Antibody Fv designs against a Bacillota nucleotidyltransferase domain

The target, a polymerase beta nucleotidyltransferase domain-containing protein from Bacillota: MLNIEKIQKEVAPIAQKYGIPRVYLFGSYARGEEKTDSDIDLKVDIQGTKIGLFELSGLRLDLKNRLGVSVDVVTEGGLYENVKNEISKDQVLIYEHKK

The starting heavy-chain and light-chain variable domains: VH: QVQLVESGGGVVKPGGSLRVSCVVSGFTFTLYRMHWVRQAPGKGLEWVSSINADGGYTNYAESVKGRFTISRDNAKNSLYLQMNSLRAEDTAVYYCARKTHLNFSGPSIEPWGQGTLVTVSS VL: QAVVTQPPSVSGAPGQRVIISCTGSGSNIGAKDYVHWYQQLPGTAPKLLIYGNNQRPSGVPDRFSGSKSGTSASLAITGLQAEDEADYYCQSRNDKDQLVFGGGTKLTVL

Predicted complex (target, then binder):
């Protein structure tokens, strides 16, 4: 049964595996408005890293396998400002790498 | 065990200020949007304010906008409501409440604290 | 400006069924919005009773049920018991991302 705590628990080891420093949950799962066919929406902060499509695709696919739900991954830098503003209302930091 | 404990209620004169606090335990505070809801004696529930998980987005009922400020300290597992320019109609029990963790729940709230009474009286 | 309407009171005898309605003006309960229900026993904090229109949290008996059609929602209580005497509130979210409570319904068990 998916909730924000389950998503956080499953994201952490996978984000660590791919070296992703910060992951935010947003969208319907963050608001509790998901339907059975809803995607999990993740925003990742990869500024100052060498993370590319391989790592982002790996995160998306590994999470789909673990959670059984399609996962959509976007980067902070790939968003228009108005989209960032709407996401910021509901976003939840679910993973942050510590030194 | 999940707990929300409000404090800081008391008697204050009209035009005065008061800060109420809520200390939480038993869950990962940084994952949850939080709310203040109040109930005047003998009356119904009225939403007052909300704050998102990182504190960057706040929202207020029109009746309190400009007078009340919601904030949180995630390191201290604490939620705050600073109430300024208090009026008699602000007299109420103030409840701290968490956005629920449940699936398909929308913006429902659970659990609630037991509340702290704020009385605005001359 | 919350305009979500509940009857101020309802009553029923033990074992009977009661229904508490919750009706919003258009922007306060839209067709896609979830409605939630809270039970408040005398002298206590509210407790989540029904969430997401029709879901019961753990520990809530199945004689409590919720439904929603368009902009109206209903809480049904079957097999009415004395301990069900309480105030009941519905709650939604408006288009300004503000939580909106109904005015509350006092249930009296006769």
């Amino acid at each position: 049964m998916l909730n924000i705590e389950k998503i956080q628990k499953e994201v952490a080891p996978i984000a660590q595996k791919y070296g992703i420093p910060r992951v935010y949950l947003f969208g319907s799962y963050a608001r509790g408005e998901e339907k059975t066919d809803s995607d999990i929406d993740l925003k990742v902060d990869i500024q100052g890293t060498k993370i590319g499509l391989f790592e982002l695709s790996g995160l998306r696919l590994d999470l789909k396998n673990r959670l059984g739900v399609s996962v959509d991954v976007v980067t902070e830098g790939g968003l228009y400002e108005n989209v960032k503003n709407e996401i910021s209302k509901d976003q939840v930091l679910i993973y942050e790498h510590k030194k | 065990q999940v707990q929300l404990v409000e404090s800081g209620g008391g008697v204050v004169k009209p035009g005065g200020s008061l800060r109420v606090s809520c200390v939480v335990s038993g869950f990962t505070f940084t994952l949850y949007r939080m709310h203040w809801v109040r109930q005047a004696p003998g009356k119904g529930l009225e939403w007052v304010s909300s704050i998102n998980a990182d504190g960057g987005y706040t929202n207020y009922a029109e009746s309190v906008k400009g007078r009340f400020t919601i904030s949180r300290d995630n390191a201290k597992n604490s939620l705050y409501l600073q109430m300024n320019s208090l009026r008699a109609e602000d007299t109420a029990v103030y409840y701290c409440a968490r956005k629920t963790h449940l699936n398909f729940s929308g913006p429902s709230i659970e659990p609630w604290g037991q509340g702290t009474l704020v009385t605005v009286s001359s | 400006q919350a305009v979500v309407t509940q009857p101020p009171s309802v009553s029923g005898a033990p074992g009977q069924r009661v229904i508490i309605s919750c009706t919003g003006s258009g922007s306060n309960i839209g067709a896609k919005d979830y409605v939630h229900w809270y039970q408040q026993l005398p002298g206590t904090a509210p407790k989540l009773l029904i969430y997401g229109n029709n879901q019961r949290p753990s520990g809530v008996p199945d004689r409590f049920s919720g439904s929603k059609s368009g902009t109206s929602a209903s809480l049904a209580i079957t097999g009415l018991q004395a301990e069900d005497e309480a105030d009941y509130y519905c709650q939604s979210r408006n288009d300004k991302d503000q939580l909106v409570f109904g005015g509350g319904t006092k249930l009296t068990v006769l």

The site spans target residues M1 to Q8, Y29 to K35 and S88 to I94. Numbering is sequential along each chain. Every structure and binding outcome here is a prediction, and nothing has been measured.

At the start, heavy-chain L31 and Y32 meet the target helix carrying E5 and Q8, while heavy-chain R33, N52, A53 and Y57 cover target S88, K89 and V92. CDR-H3 reaches the target's N-terminus and its R31 to K35 stretch, and light-chain R93 forms a salt bridge with target E33. Each mutation is made on the working design, the best so far, and compared with it.

The first design changes light-chain Y to E at position 34, in CDR-L1, and ranks far worse. The tyrosine only grazes target G32, E33 and E34, and the glutamate variant has no reliable pose. A carboxylate facing these acidic residues plausibly repels them. The tyrosine stays.

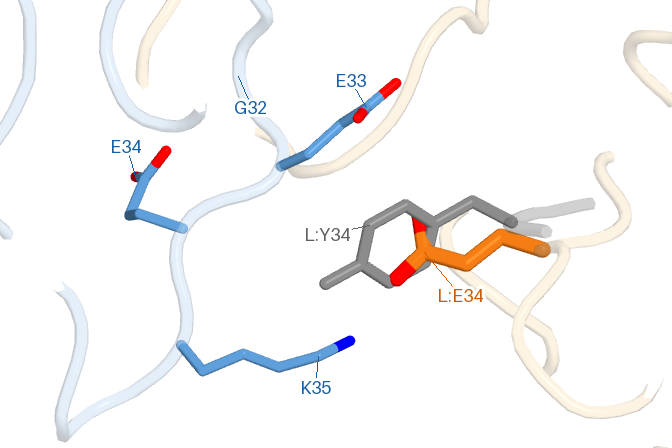
Light-chain Y to E at position 34 beside target G32, E33, E34 and K35, with the old side chain in gray, the new one in orange and target residues in blue. Dashes in these pictures mark polar contacts in a single prediction; the discussion ignores those that don't recur across predictions.

Heavy-chain L to V at position 102, in CDR-H3, leaves computed binding about the same. The leucine has no consistent target contact, whereas the shorter valine rests against target M1. That hydrophobic contact brings no evident gain, so the leucine is kept.

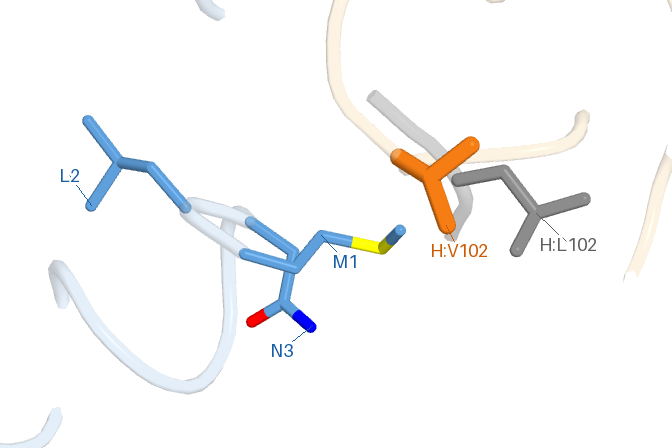
Heavy-chain L to V at position 102, with target M1, L2 and N3.

With heavy-chain D to N at position 54, in CDR-H2, the design ranks about level. The aspartate brushes target Q91, while the asparagine lies against target K89 in a different pose. The negative charge appears dispensable, though the altered pose complicates the comparison. The mutation is not carried forward.

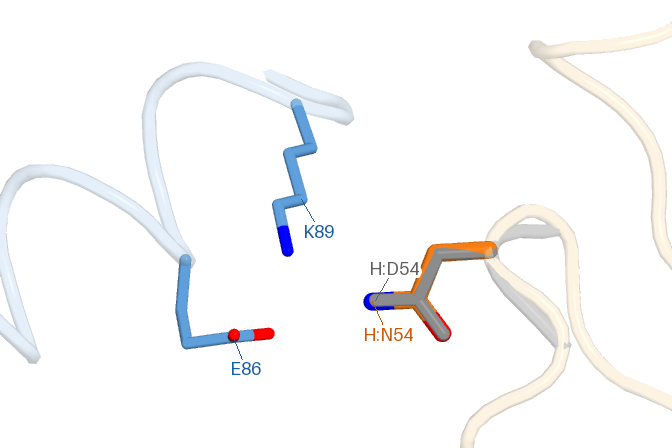
Heavy-chain D to N at position 54, with target E86 and K89 and the old binder laid onto the new pose.

Changing heavy-chain Y to H at position 57, also in CDR-H2, is expected to reduce affinity sharply. The tyrosine packs against target K89, and with histidine the antibody has no dependable placement. A broad aromatic ring suits the long aliphatic stem of a lysine, and the smaller, more polar imidazole probably covers it less well. Y57 remains.

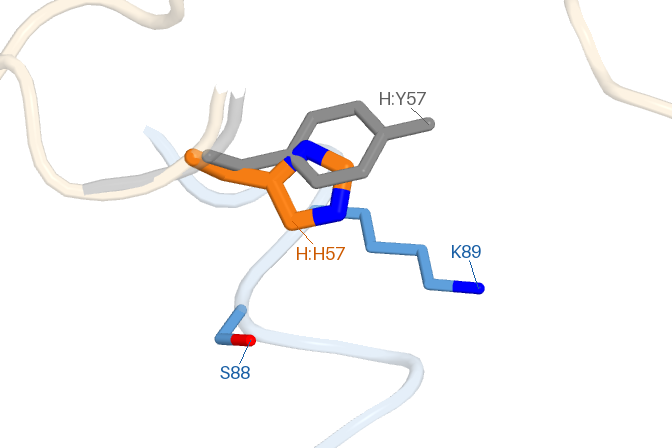
Heavy-chain Y to H at position 57, with target S88 and K89 and the variant laid onto the earlier design's pose.

Heavy-chain P to F at position 107, in CDR-H3, comes out ahead in the prediction. Proline makes only glancing contact with target R31, but phenylalanine packs against it. An aromatic face can lie along an arginine and attract its positive charge, which may explain the gain in this pose. This becomes the working design.

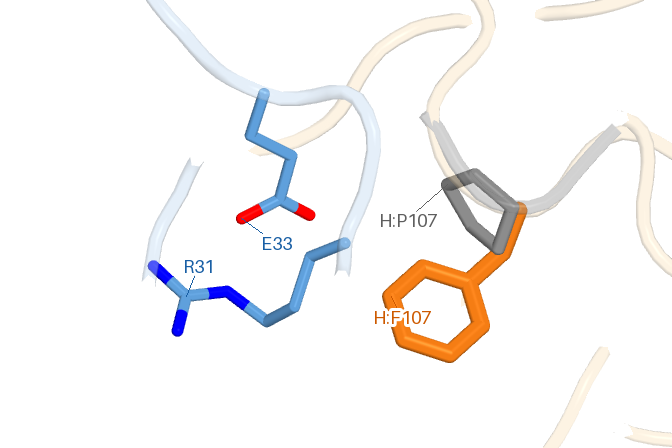
Heavy-chain P to F at position 107, with target R31 and E33.

Computed binding goes down with heavy-chain T to F at position 28, in CDR-H1. The threonine skims target E5, and the phenylalanine presses against it. A nonpolar ring offers little to a carboxylate and may shield it from water, so closer contact need not help. The threonine is retained.

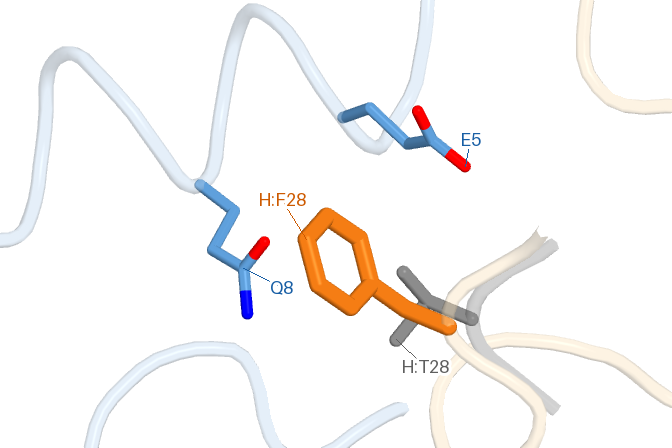
Heavy-chain T to F at position 28, with target E5 and Q8.

The design with heavy-chain R to H at position 33, in CDR-H1, ranks worse. Arginine hydrogen-bonds to the backbone of target K89, while histidine loses that bond and sits against target D90. The cost could come from the missing bond or from a rigid ring fitting poorly there, and this comparison cannot separate them. R33 stays.

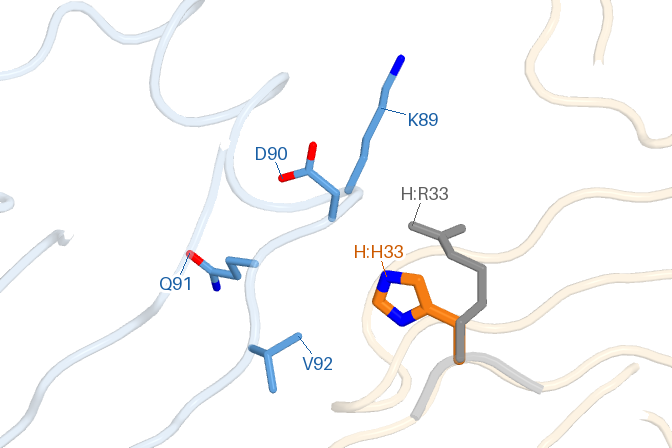
Heavy-chain R to H at position 33, with target K89, D90, Q91 and V92.

Heavy-chain F to D at position 107 comes out behind in the prediction. The packing on target R31 gives way to a carboxylate near target E33. Light-chain R93 is no longer close to the like-charged target R31, but any relief seems outweighed by the lost packing and the new repulsion. The working design keeps F107.

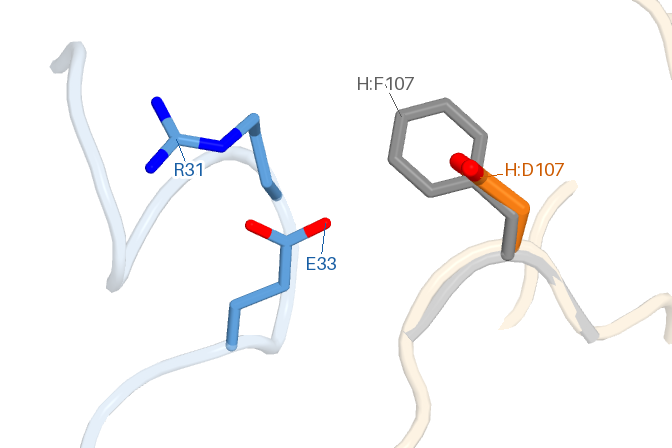
Heavy-chain F to D at position 107, with target R31 and E33.

Light-chain D to G at position 33, in CDR-L1, is expected to enhance affinity. The aspartate sits near target E33, and glycine has no lasting target contact, so the likely benefit is relief of charge repulsion. Elsewhere, heavy-chain Y32 replaces heavy-chain H101 against target I4, heavy-chain N103 gains a hydrogen bond to the backbone of target N3, and heavy-chain K99 loses one to the backbone of target R31. G33 joins the working design.

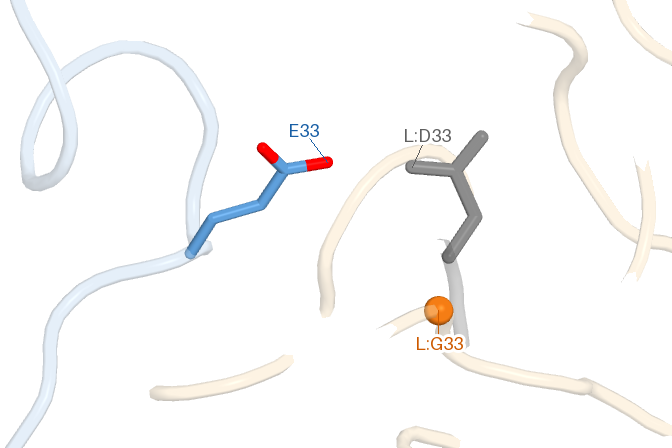
Light-chain D to G at position 33, with target E33.

On this background, heavy-chain L to V at position 102 makes little difference to the ranking. Leucine still has no regular partner, and valine now meets target N3. The heavy-chain contacts of K99 with target R31 and H101 with target I4 return, and N103 trades its bond to target N3 for a backbone pairing with target L2. Heavy-chain D54 loses a hydrogen bond to target Q91. These exchanges seem to cancel, and L102 stays.

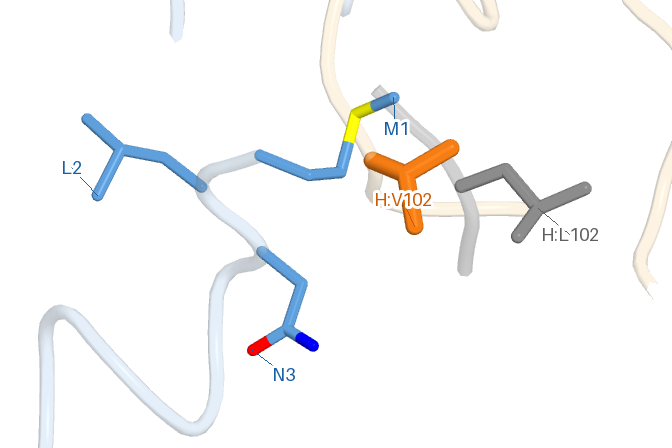
Heavy-chain L to V at position 102, with target M1, L2 and N3.

Computed binding goes up with heavy-chain I to E at position 109, near the end of CDR-H3. Neither residue holds a contact with the target, but the pose shifts. Heavy-chain K99 gains a salt bridge with target E33, H101 packs on target G32, and L102 pairs backbone to backbone with that glycine. Heavy-chain N103 gives up its contacts with target L2 and its bond to the backbone of target N3. The effect appears indirect, perhaps through the way the loop sits. This is the new working design.

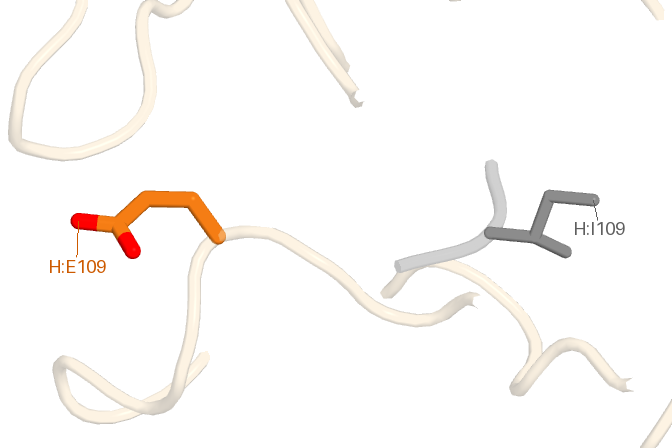
Heavy-chain I to E at position 109, with the old binder laid onto the new pose and no target residue near enough to draw.

Heavy-chain D to R at position 54 falls far behind in the prediction. The aspartate lightly touches target Q91, and the arginine variant yields no trustworthy pose. Since neutral asparagine is tolerated in the earlier design, arginine's length or positive charge is a likelier problem than loss of the acid. D54 is kept.

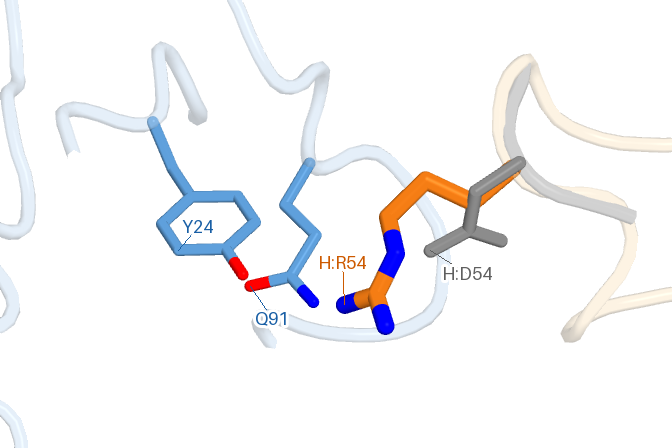
Heavy-chain D to R at position 54, with target Y24 and Q91.

The ranking holds roughly steady with heavy-chain N to S at position 52, in CDR-H2. Asparagine hydrogen-bonds to the backbone of target S88 and K89, whereas the shorter serine hardly reaches K89. Those bonds apparently add little net benefit, perhaps because water can replace them. The working design is unchanged.

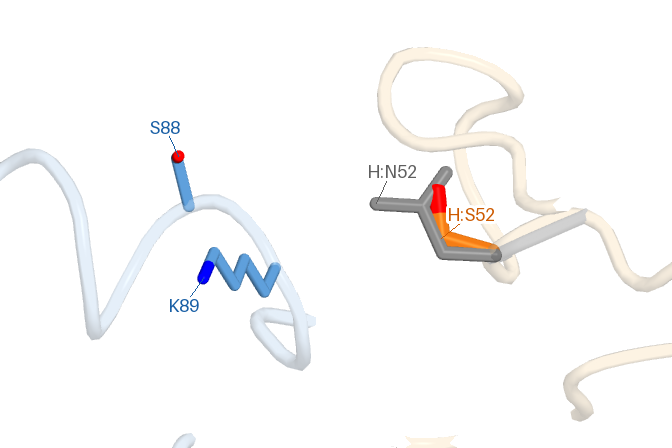
Heavy-chain N to S at position 52, with target S88 and K89.

Heavy-chain F to N at position 27, in CDR-H1, ranks much worse. Neither side chain engages the target consistently. Heavy-chain T28 comes to rest on target E5, while heavy-chain K99 loses its salt bridge with target E33 and the heavy-chain N103 backbone loses a hydrogen bond to target N3. Phenylalanine here commonly supports CDR-H1 from within, so a small polar replacement may unsettle the loops. F27 remains.

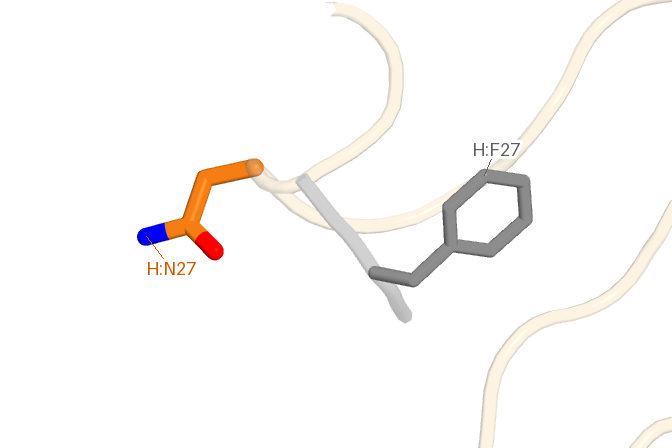
Heavy-chain F to N at position 27, with the old binder laid onto the new pose and no target residue near enough to draw.

A large drop in computed binding follows heavy-chain T to D at position 100, in CDR-H3. Threonine grazes target G32, and aspartate only skims target R31 and G32. Heavy-chain F104 gains packing on target L2, but the same K99 salt bridge and N103 backbone bond disappear. An acid directly after K99 may distract the lysine or reshape the loop. The mutation is dropped.

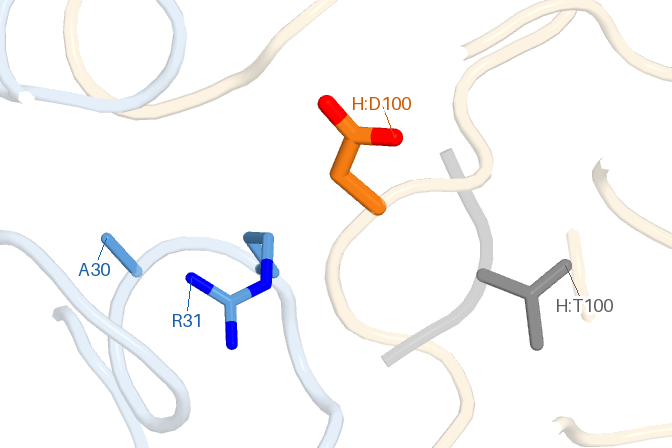
Heavy-chain T to D at position 100, with target A30 and R31 and the old binder laid onto the new pose.

Reverting heavy-chain F to P at position 107 leaves predicted affinity essentially unchanged. In the shifted pose neither residue keeps a target contact, and with proline, heavy-chain H101 gains packing on target R31. The earlier advantage of phenylalanine therefore seems tied to the pose in which it reaches R31. The working design retains F107.

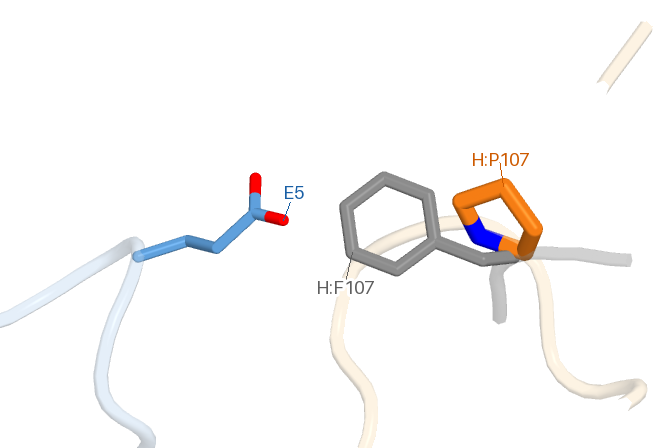
Heavy-chain F to P at position 107, with target E5.

Heavy-chain R to Q at position 33 comes out about even in the prediction. The hydrogen bond to the backbone of target K89 is lost, and glutamine finds no stable partner. That bond is thus dispensable here. Histidine's earlier penalty may reflect its ring, although the two are tested on different backgrounds. R33 is kept.

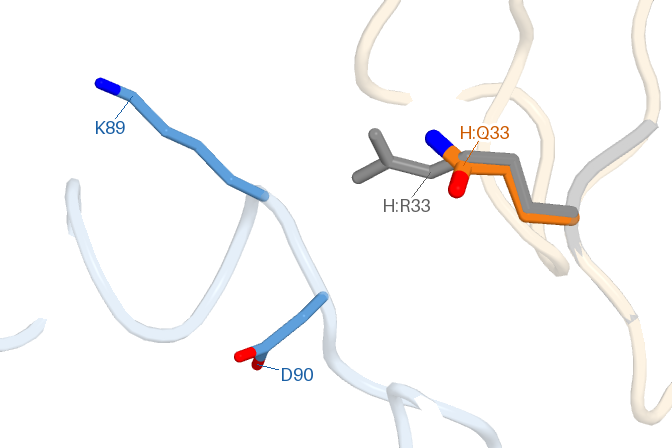
Heavy-chain R to Q at position 33, with target K89 and D90.

With heavy-chain S to D at position 105, in CDR-H3, computed binding hardly moves. Serine hydrogen-bonds to target N3, while aspartate lacks that bond and lies near the like-charged target E5. Both changes look unfavorable, so the contacts do not explain the tolerance. S105 stays.

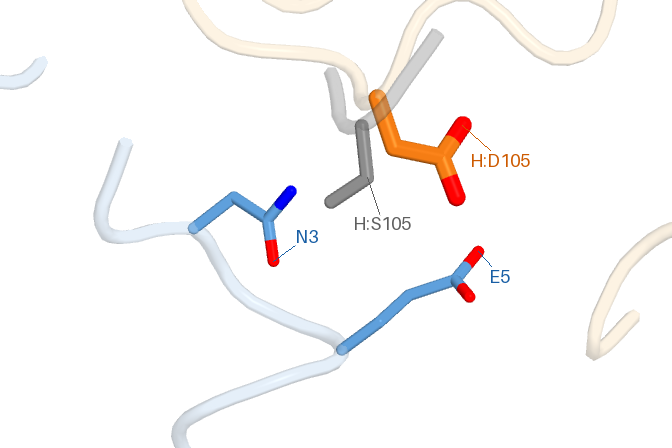
Heavy-chain S to D at position 105, with target N3 and E5.

The best design overall carries heavy-chain P to F at position 107, light-chain D to G at position 33 and heavy-chain I to E at position 109. It ranks far better than the start, and its interface is predicted with confidence.

Its sequences: VH: QVQLVESGGGVVKPGGSLRVSCVVSGFTFTLYRMHWVRQAPGKGLEWVSSINADGGYTNYAESVKGRFTISRDNAKNSLYLQMNSLRAEDTAVYYCARKTHLNFSGFSEEPWGQGTLVTVSS VL: QAVVTQPPSVSGAPGQRVIISCTGSGSNIGAKGYVHWYQQLPGTAPKLLIYGNNQRPSGVPDRFSGSKSGTSASLAITGLQAEDEADYYCQSRNDKDQLVFGGGTKLTVL

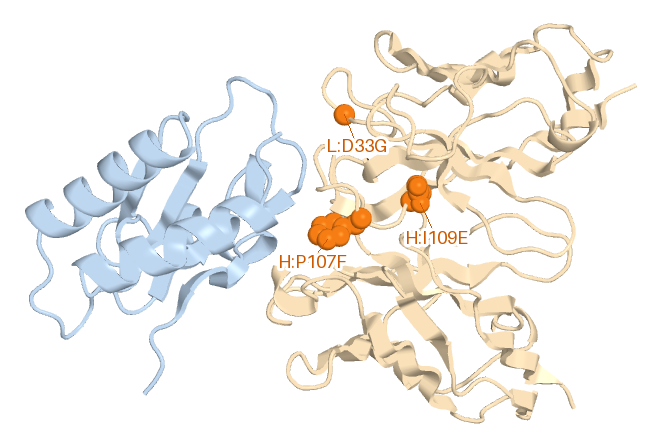
The whole final complex, with the target in pale blue, the binder in pale orange and side chains that differ from the start as orange spheres.

The predictions favor a binder that meets target E33 with positive charge, supplied by heavy-chain K99 and light-chain R93, with light-chain Y34 packed alongside. CDR-H3 holds the surrounding stretch: H101 and the L102 backbone meet target G32, and N103 hydrogen-bonds to target N3 and E34. Heavy-chain L31, Y32 and A53 provide nonpolar surface for target I4 and V92, and Y32 also hydrogen-bonds to target E5. Target K89 is better served by tyrosine than histidine at heavy-chain position 57.

Away from direct contact, the predictions favor heavy-chain F27, T100 and E109, probably for their effects on loop shape, and glycine over aspartate at light-chain position 33. Phenylalanine at heavy-chain position 107 seems to help only when it reaches target R31. The heavy chain tolerates V102, D105, S52, N54 and Q33, each tested singly.

Above all, the predictions argue against acids near target E33, as at light-chain positions 33 and 34 and heavy-chain position 107. In the heavy chain they also disfavor aspartate at 100, asparagine at 27, arginine at 54, histidine at 33, and phenylalanine at 28, where the ring presses on target E5.